Recognition of archaeal translation initiation factor 1A by a nanobody

A site built from strands, helices and loops poses a mixed chemical problem. A binder must find partners for exposed backbone groups, cover nonpolar side chains and accommodate nearby charges, all in competition with water. Here a nanobody (VHH) faced such a site on archaeal translation initiation factor 1A.

Target sequence: MADDFEEDFKDDFEPEDEKPKLQEGEEVIRVRMPKGKEVLGIVEQLLGLRKMYVRCLDGKTRLCRVPGRLRRSMWVRQGDVVIIEPWEYEEDRGDIIFDYRKSQVDWLRRKGMLKDLEEF

Starting nanobody: ELQLVESGGGLVQAGGSLTVSCAASGRTSLIYWMGWSRQAPGKERELVAGIWRDGTITYADTVKGRFTISRDNAKNTLYLQMNSLKPEDTAMYYCAAALQEGGWMQAEYWGQGTQVTVSG

The two are predicted to dock like this:
Amino acid sequence: MADDFEEDFKDDFEPEDEKPKLQEGEEVIRVRMPKGKEVLGIVEQLLGLRKMYVRCLDGKTRLCRVPGRLRRSMWVRQGDVVIIEPWEYEEDRGDIIFDYRKSQVDWLRRKGMLKDLEEF
Amino acid sequence: ELQLVESGGGLVQAGGSLTVSCAASGRTSLIYWMGWSRQAPGKERELVAGIWRDGTITYADTVKGRFTISRDNAKNTLYLQMNSLKPEDTAMYYCAAALQEGGWMQAEYWGQGTQVTVSG
Repeated sequence: MADDFEEDFKDDFEPEDEKPKLQEGEEVIRVRMPKGKEVLGIVEQLLGLRKMYVRCLDGKTRLCRVPGRLRRSMWVRQGDVVIIEPWEYEEDRGDIIFDYRKSQVDWLRRKGMLKDLEEF
Repeated sequence: ELQLVESGGGLVQAGGSLTVSCAASGRTSLIYWMGWSRQAPGKERELVAGIWRDGTITYADTVKGRFTISRDNAKNTLYLQMNSLKPEDTAMYYCAAALQEGGWMQAEYWGQGTQVTVSG
């Protein structure tokens, strides 16, 4: 019944301090983690036609694409943190399968996950 | 639910050593990341060290070479061995753990903290 996209507007107000257990002991997070051969990376250069160079946590820079099935739902920008699925026979290439939102990137950064990717 | 209980804090002289511990109980099989953060009076909480389920370890630059994080999976206990302590290491040290289900980090828990005070 209620529209979910408007719930962000309601999250601003929890005025009291009577909830120390939530603040002390629990924080809700939703961050997808790479699985198997998937690798984190930062988009360094957009090349057009849904292709881009991505500098990955494993030290490789890959020529990556947004697969056709995701092109309508995934709008990748330079500087985005992404999950790459490397191609099986050409590990210098990969598919972008997830594009992190800012709050998710902030969590990853707080845990030191992006340190090697965000070098000078 | 997951509960984290820190112990081992105390007063130590500069140059000394101290080990703090964090015992985890409850849904410990879902833990994907555990770590230590610290907060000094008037400062923001900062990551000190973390360990991921695959064994990957991250340290803050300010503690590299002096602190060692380790985990005893049989006891569900996280340790932080702190050597060459400096007065600027004085802080409340918090243990934290993040749980994963289905490839997603879902919640983060932390304990009440243990005080480490380094006198000069």

All structures and binding effects described here were predicted by computation, and none was measured. Residues are numbered sequentially along each chain, without an antibody numbering scheme. Each variant carried one swap in the template, meaning the best binder design up to that point.

1. The swap Y59->F removed a hydroxyl group from a CDR2 residue that had a backbone hydrogen bond with target K115. Modelled in complex with the target, the variant was seemingly no different as a binder, and the template was kept. F59 only grazed K115, which suggested that neither the hydroxyl nor the earlier contact contributed much.

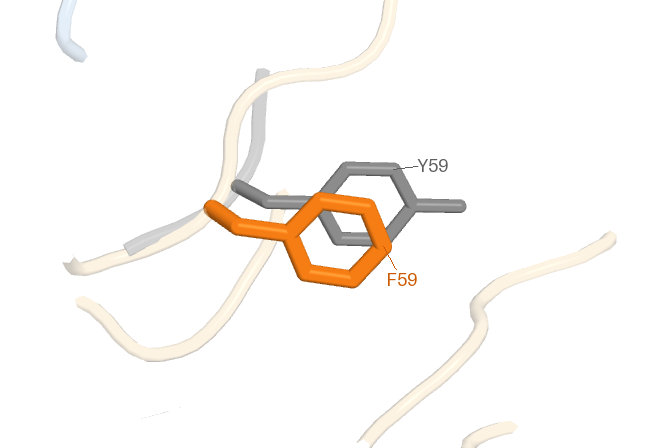
Close-up of Y59->F, with the old side chain gray and the new one orange; target residues, blue in other close-ups, are too distant to appear. These views use one predicted model apiece and draw its polar contacts as dashes; a bond that most other predictions lack is treated as absent in the text.

2. In CDR3, E108->K reversed a charge. The glutamate had formed a salt bridge with target K111 and a hydrogen bond to target W107, and its backbone had paired with that of target E27 despite their like charges. The variant's predicted affinity sank far below the template's, and it was set aside. No reliable pose emerged. A lysine would presumably have replaced attraction to K111 with repulsion, outweighing any relief near E27.

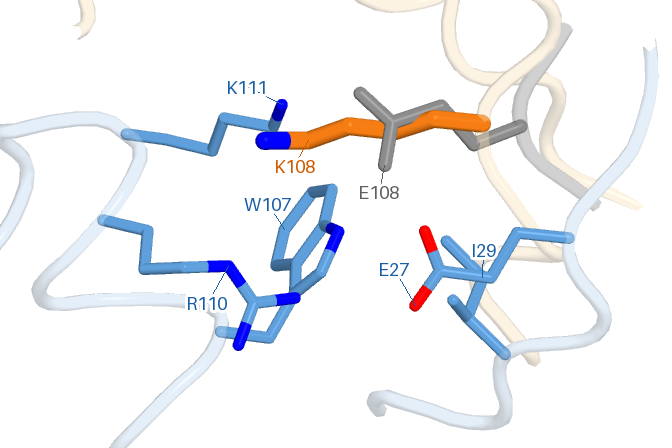
E108->K laid onto the template's pose, with target E27, I29, W107, R110 and K111.

3. G103->W put a bulky ring on a CDR3 glycine whose backbone had been hydrogen-bonded to that of target M33. Where this swap was made, computed affinity fell, so glycine stayed. The variant could not be placed on the target with confidence. Glycine permits backbone angles that other residues resist, and the loop may have needed that freedom to meet M33.

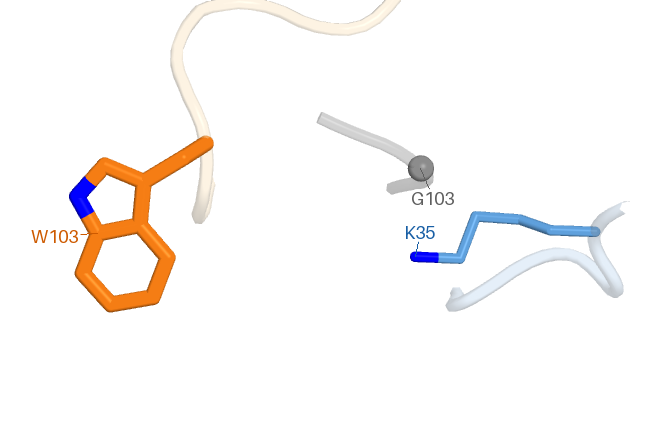
G103->W laid onto the template's pose, with target K35.

4. Y32->V exchanged a CDR1 aromatic residue, which had rested against target M33, for a short branched one. Swapped into the template, valine was predicted to impair binding severely and was not retained. Its contacts were uncertain. Methionine packs well against aromatic rings, and valine was probably too short to supply an equivalent surface.

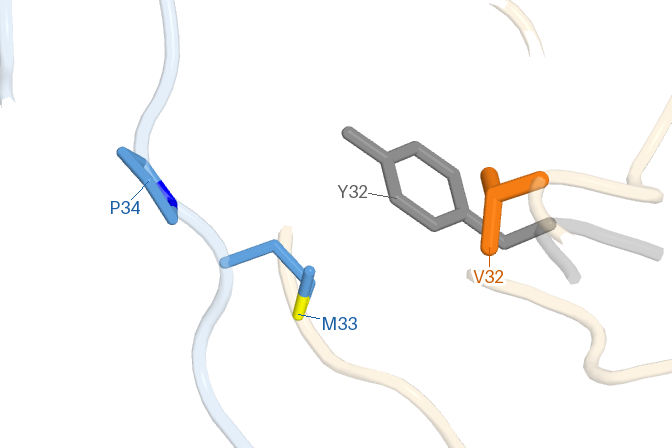
Y32->V, shown with target M33 and P34.

5. W52->L reduced the size of a CDR2 side chain that had lain against target M33, W107, K111 and M113. Introduced into this binder, leucine was a setback for predicted binding, and the template stood. With no dependable pose, the cause remained open. Leucine may have been a poor fit for this mixed patch of nonpolar and charged groups.

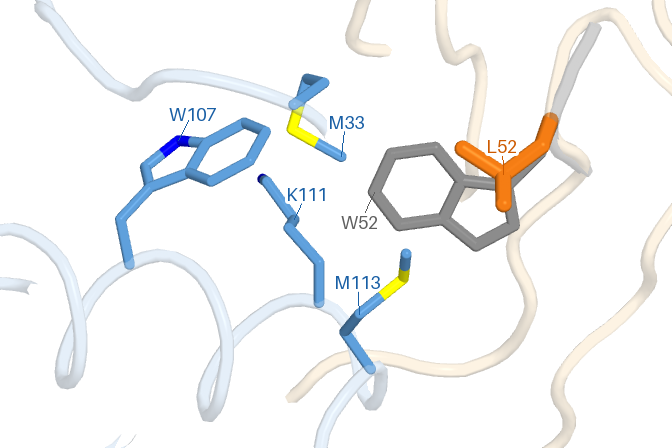
W52->L laid onto the template's pose, with target M33, W107, K111 and M113.

6. M105->I altered a CDR3 residue that had packed among target I29, V31, M33 and W107 while pairing with the backbone of V31. The predicted effect was a much tighter hold on the target, and the variant became the template. I105 kept the backbone bond and the packing against V31, M33 and W107, although it lost I29, and binder W52 lost touch with M33. Added contact therefore could not explain the gain. Isoleucine is less flexible than methionine, and its β-branching favors an extended backbone, so it may have prepared this segment for pairing with the target strand.

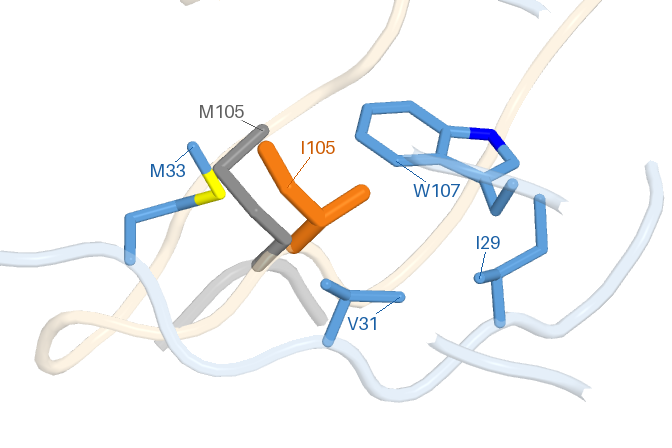
M105->I, shown with target I29, V31, M33 and W107.

7. I105->W placed an indole where isoleucine had bonded to the backbone of target V31 and touched V31, M33 and W107. In the modelled complex, the variant was seemingly a far weaker binder, and isoleucine remained. No trustworthy arrangement was found. The space among those target side chains probably suited an aliphatic group of moderate size better than a broad, rigid ring.

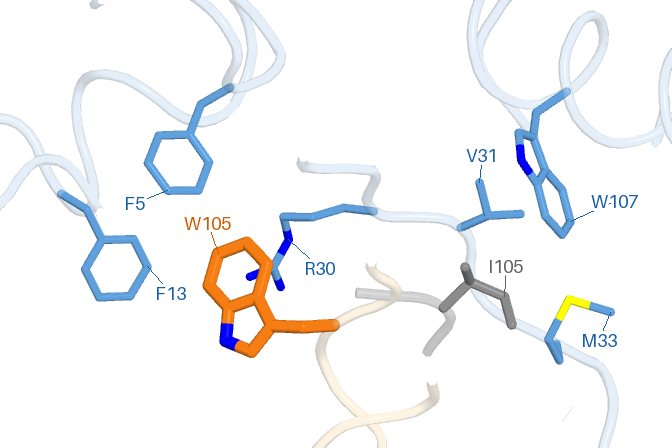
I105->W laid onto the template's pose, with target residues including R30, V31, M33 and W107.

8. I105->R brought a long, positively charged side chain to the same position, where isoleucine had met target V31, M33 and W107. The variant's expected affinity dropped far below that of the template, which was retained. Its pose was unresolved, but a likely penalty was the cost of stripping water from a guanidinium group in a confined, largely nonpolar space.

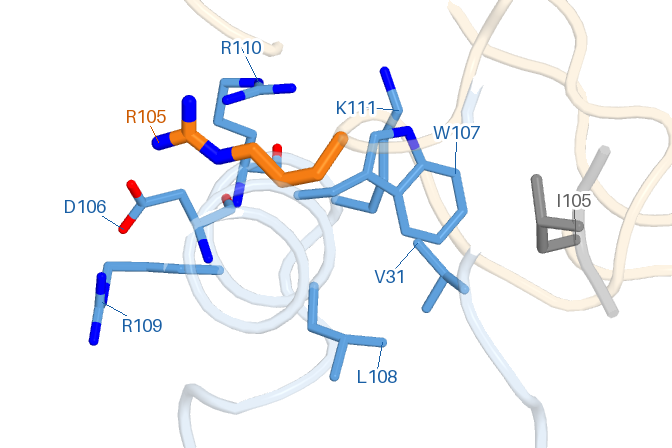
I105->R laid onto the template's pose, with target residues including V31, W107, R110 and K111.

9. Q106->V changed the next CDR3 residue, whose contact had been a hydrogen bond between its backbone and that of target I29. Where this swap was made, predicted affinity climbed, and the variant became the template, now carrying I105 and V106. Valine made the same bond and nothing new, so the contacts did not explain the result. Its preference for strand conformations may have steadied the existing pairing.

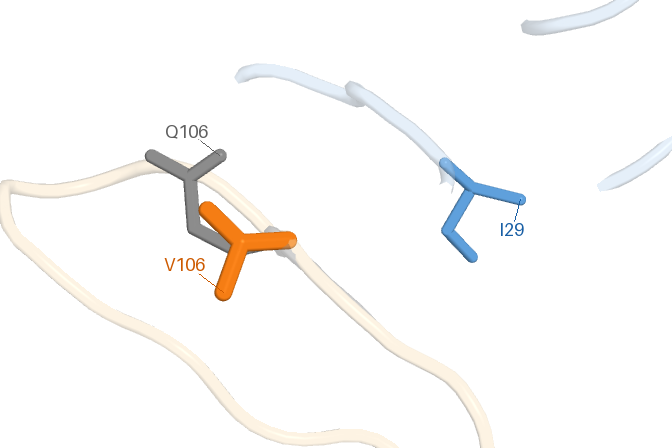
Q106->V with target I29, the earlier binder laid onto the variant's pose.

10. D54->A removed a negative charge from a CDR2 position that had no persistent contact with the target. Swapped into the template, alanine did not appreciably alter computed binding and was not carried forward. It too made no lasting contact, although the pose shifted and binder W52 regained its packing against target M33. That contact apparently counted for little here.

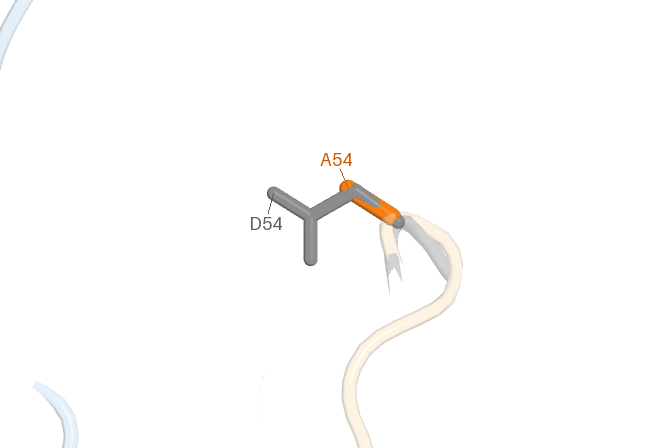
D54->A, the earlier binder laid onto the variant's pose, with no target residue near enough to draw.

11. W52->K substituted a flexible cation for the CDR2 tryptophan, which in this template had touched target W107, K111 and M113. Introduced into this binder, lysine was an improvement for predicted binding, and it joined I105 and V106 in the template. K52 itself only brushed M113. The pose shifted, however, bringing binder W33 against target M113 and binder D61 near the like charge of target E119. A side chain comfortable in water may have allowed a resettling that nonpolar tryptophan and leucine did not, although leucine had been tried in an earlier template and was not strictly comparable.

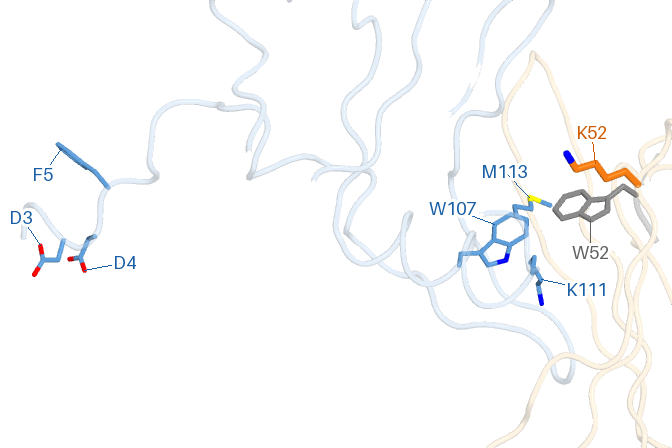
W52->K, shown with target D3, D4, F5, W107, K111 and M113.

12. G103->R added length and positive charge at the CDR3 glycine that had paired with the backbone of target M33. Modelled with the target, the variant appeared to be a much weaker binder and was dropped. Its contacts could not be assigned reliably. As with tryptophan at this position, the side chain may have crowded the interface or restricted the turn of the loop.

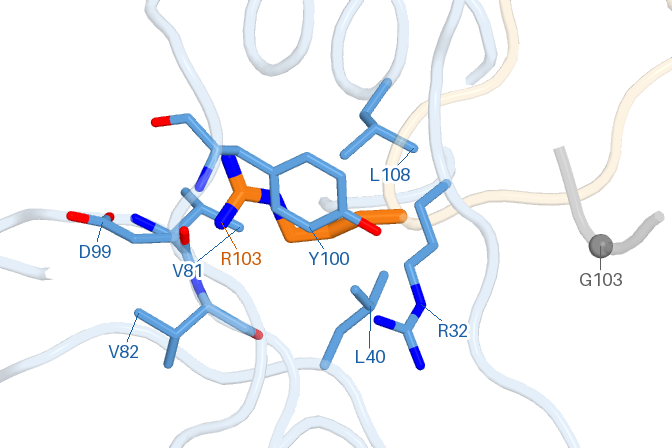
G103->R laid onto the template's pose, with target residues including R32, L40, D99 and Y100.

13. E108->K was made again, now alongside K52, I105 and V106. The glutamate had kept its backbone pairing with target E27, its hydrogen bond to W107 and its salt bridge with K111. The variant's computed affinity fell far below the template's, and E108 stayed. Once more the pose was uncertain. The swaps adopted elsewhere had seemingly not made the binder tolerant of a positive charge facing target K111.

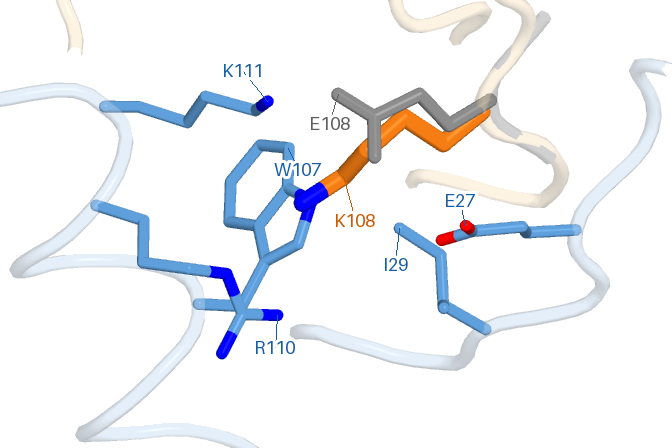
E108->K laid onto the updated template's pose, with target E27, I29, W107, R110 and K111.

14. G103->E placed a negative charge on the residue that had hydrogen-bonded to the main chain of target M33. Where this swap was made, modelled affinity fell steeply, and the template was unchanged. No convincing pose resulted. Since aromatic, basic and acidic replacements had all fared worse, the likeliest requirement was glycine's small size or backbone freedom, whatever the charge.

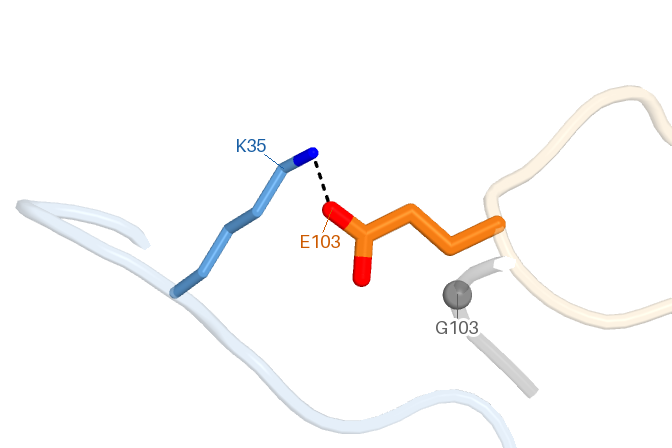
G103->E, shown with target K35.

15. I105->Y set a phenol ring in place of the isoleucine, which in this template had touched target I29 as well as V31, M33 and W107, and had kept its backbone bond to V31. Swapped into the template, tyrosine was predicted to impair binding greatly and was discarded. The complex could not be modelled with confidence. Together with tryptophan and arginine, the result pointed to a limit on size and shape at this position.

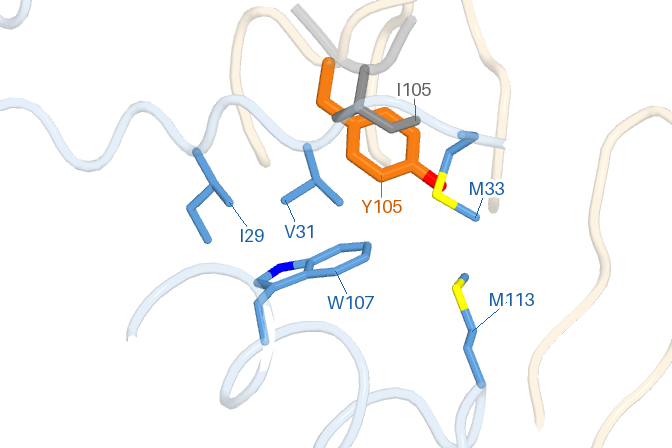
I105->Y, shown with target I29, V31, M33, W107 and M113.

16. G102->D added a carboxylate to a CDR3 glycine that had made no steady contact with the target. Introduced into this binder, aspartate was a roughly neutral change for predicted binding, and the template was kept. D102 likewise found no regular partner. Unlike its neighbor G103, this position apparently had room for a side chain.

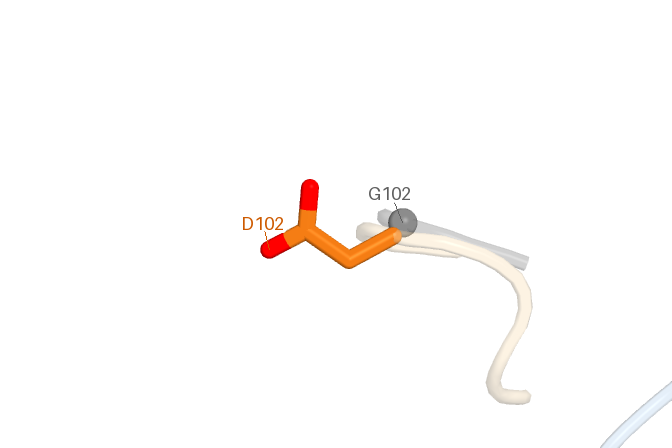
G102->D, with no target residue near enough to draw.

The best design overall combined M105->I, Q106->V and W52->K. It was predicted to bind far better than the starting nanobody, and its interface was modelled with confidence.

Final nanobody: ELQLVESGGGLVQAGGSLTVSCAASGRTSLIYWMGWSRQAPGKERELVAGIKRDGTITYADTVKGRFTISRDNAKNTLYLQMNSLKPEDTAMYYCAAALQEGGWIVAEYWGQGTQVTVSG

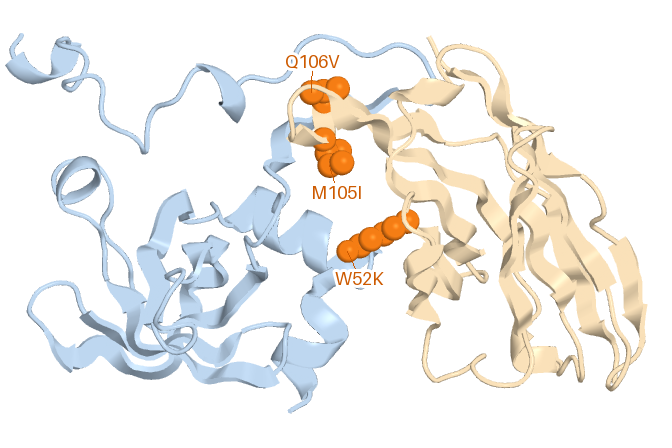
The whole final complex, with the target pale blue, the binder pale orange and the side chains that differ from the start as orange spheres.

The predictions favored a binder that ran its backbone along the target's strand and adjoining loops. Binder G103, I105, V106, E108 and W110 paired with target M33, V31, I29, E27 and G25, respectively. Within that stretch, the preferred residues were glycine at 103, a compact branched hydrophobe at 105 to fit among target I29, V31, M33 and W107, strand-forming valine at 106, and glutamate at 108 to engage target W107 and K111. Binder W104 covered target R30, V31, R32 and F98, although no variant tested its contribution.

Outside CDR3, the predictions favored aromatic tyrosine over valine at binder position 32, against target M33. At 52 they favored lysine over tryptophan, with binder W33 packing against target K111 and M113. The swaps tried at binder positions 54, 59 and 102 made little difference. The changes to avoid, by the same predictions, were a side chain at 103, a large ring or arginine at 105, a positive charge at 108, a short side chain at 32 and leucine at 52.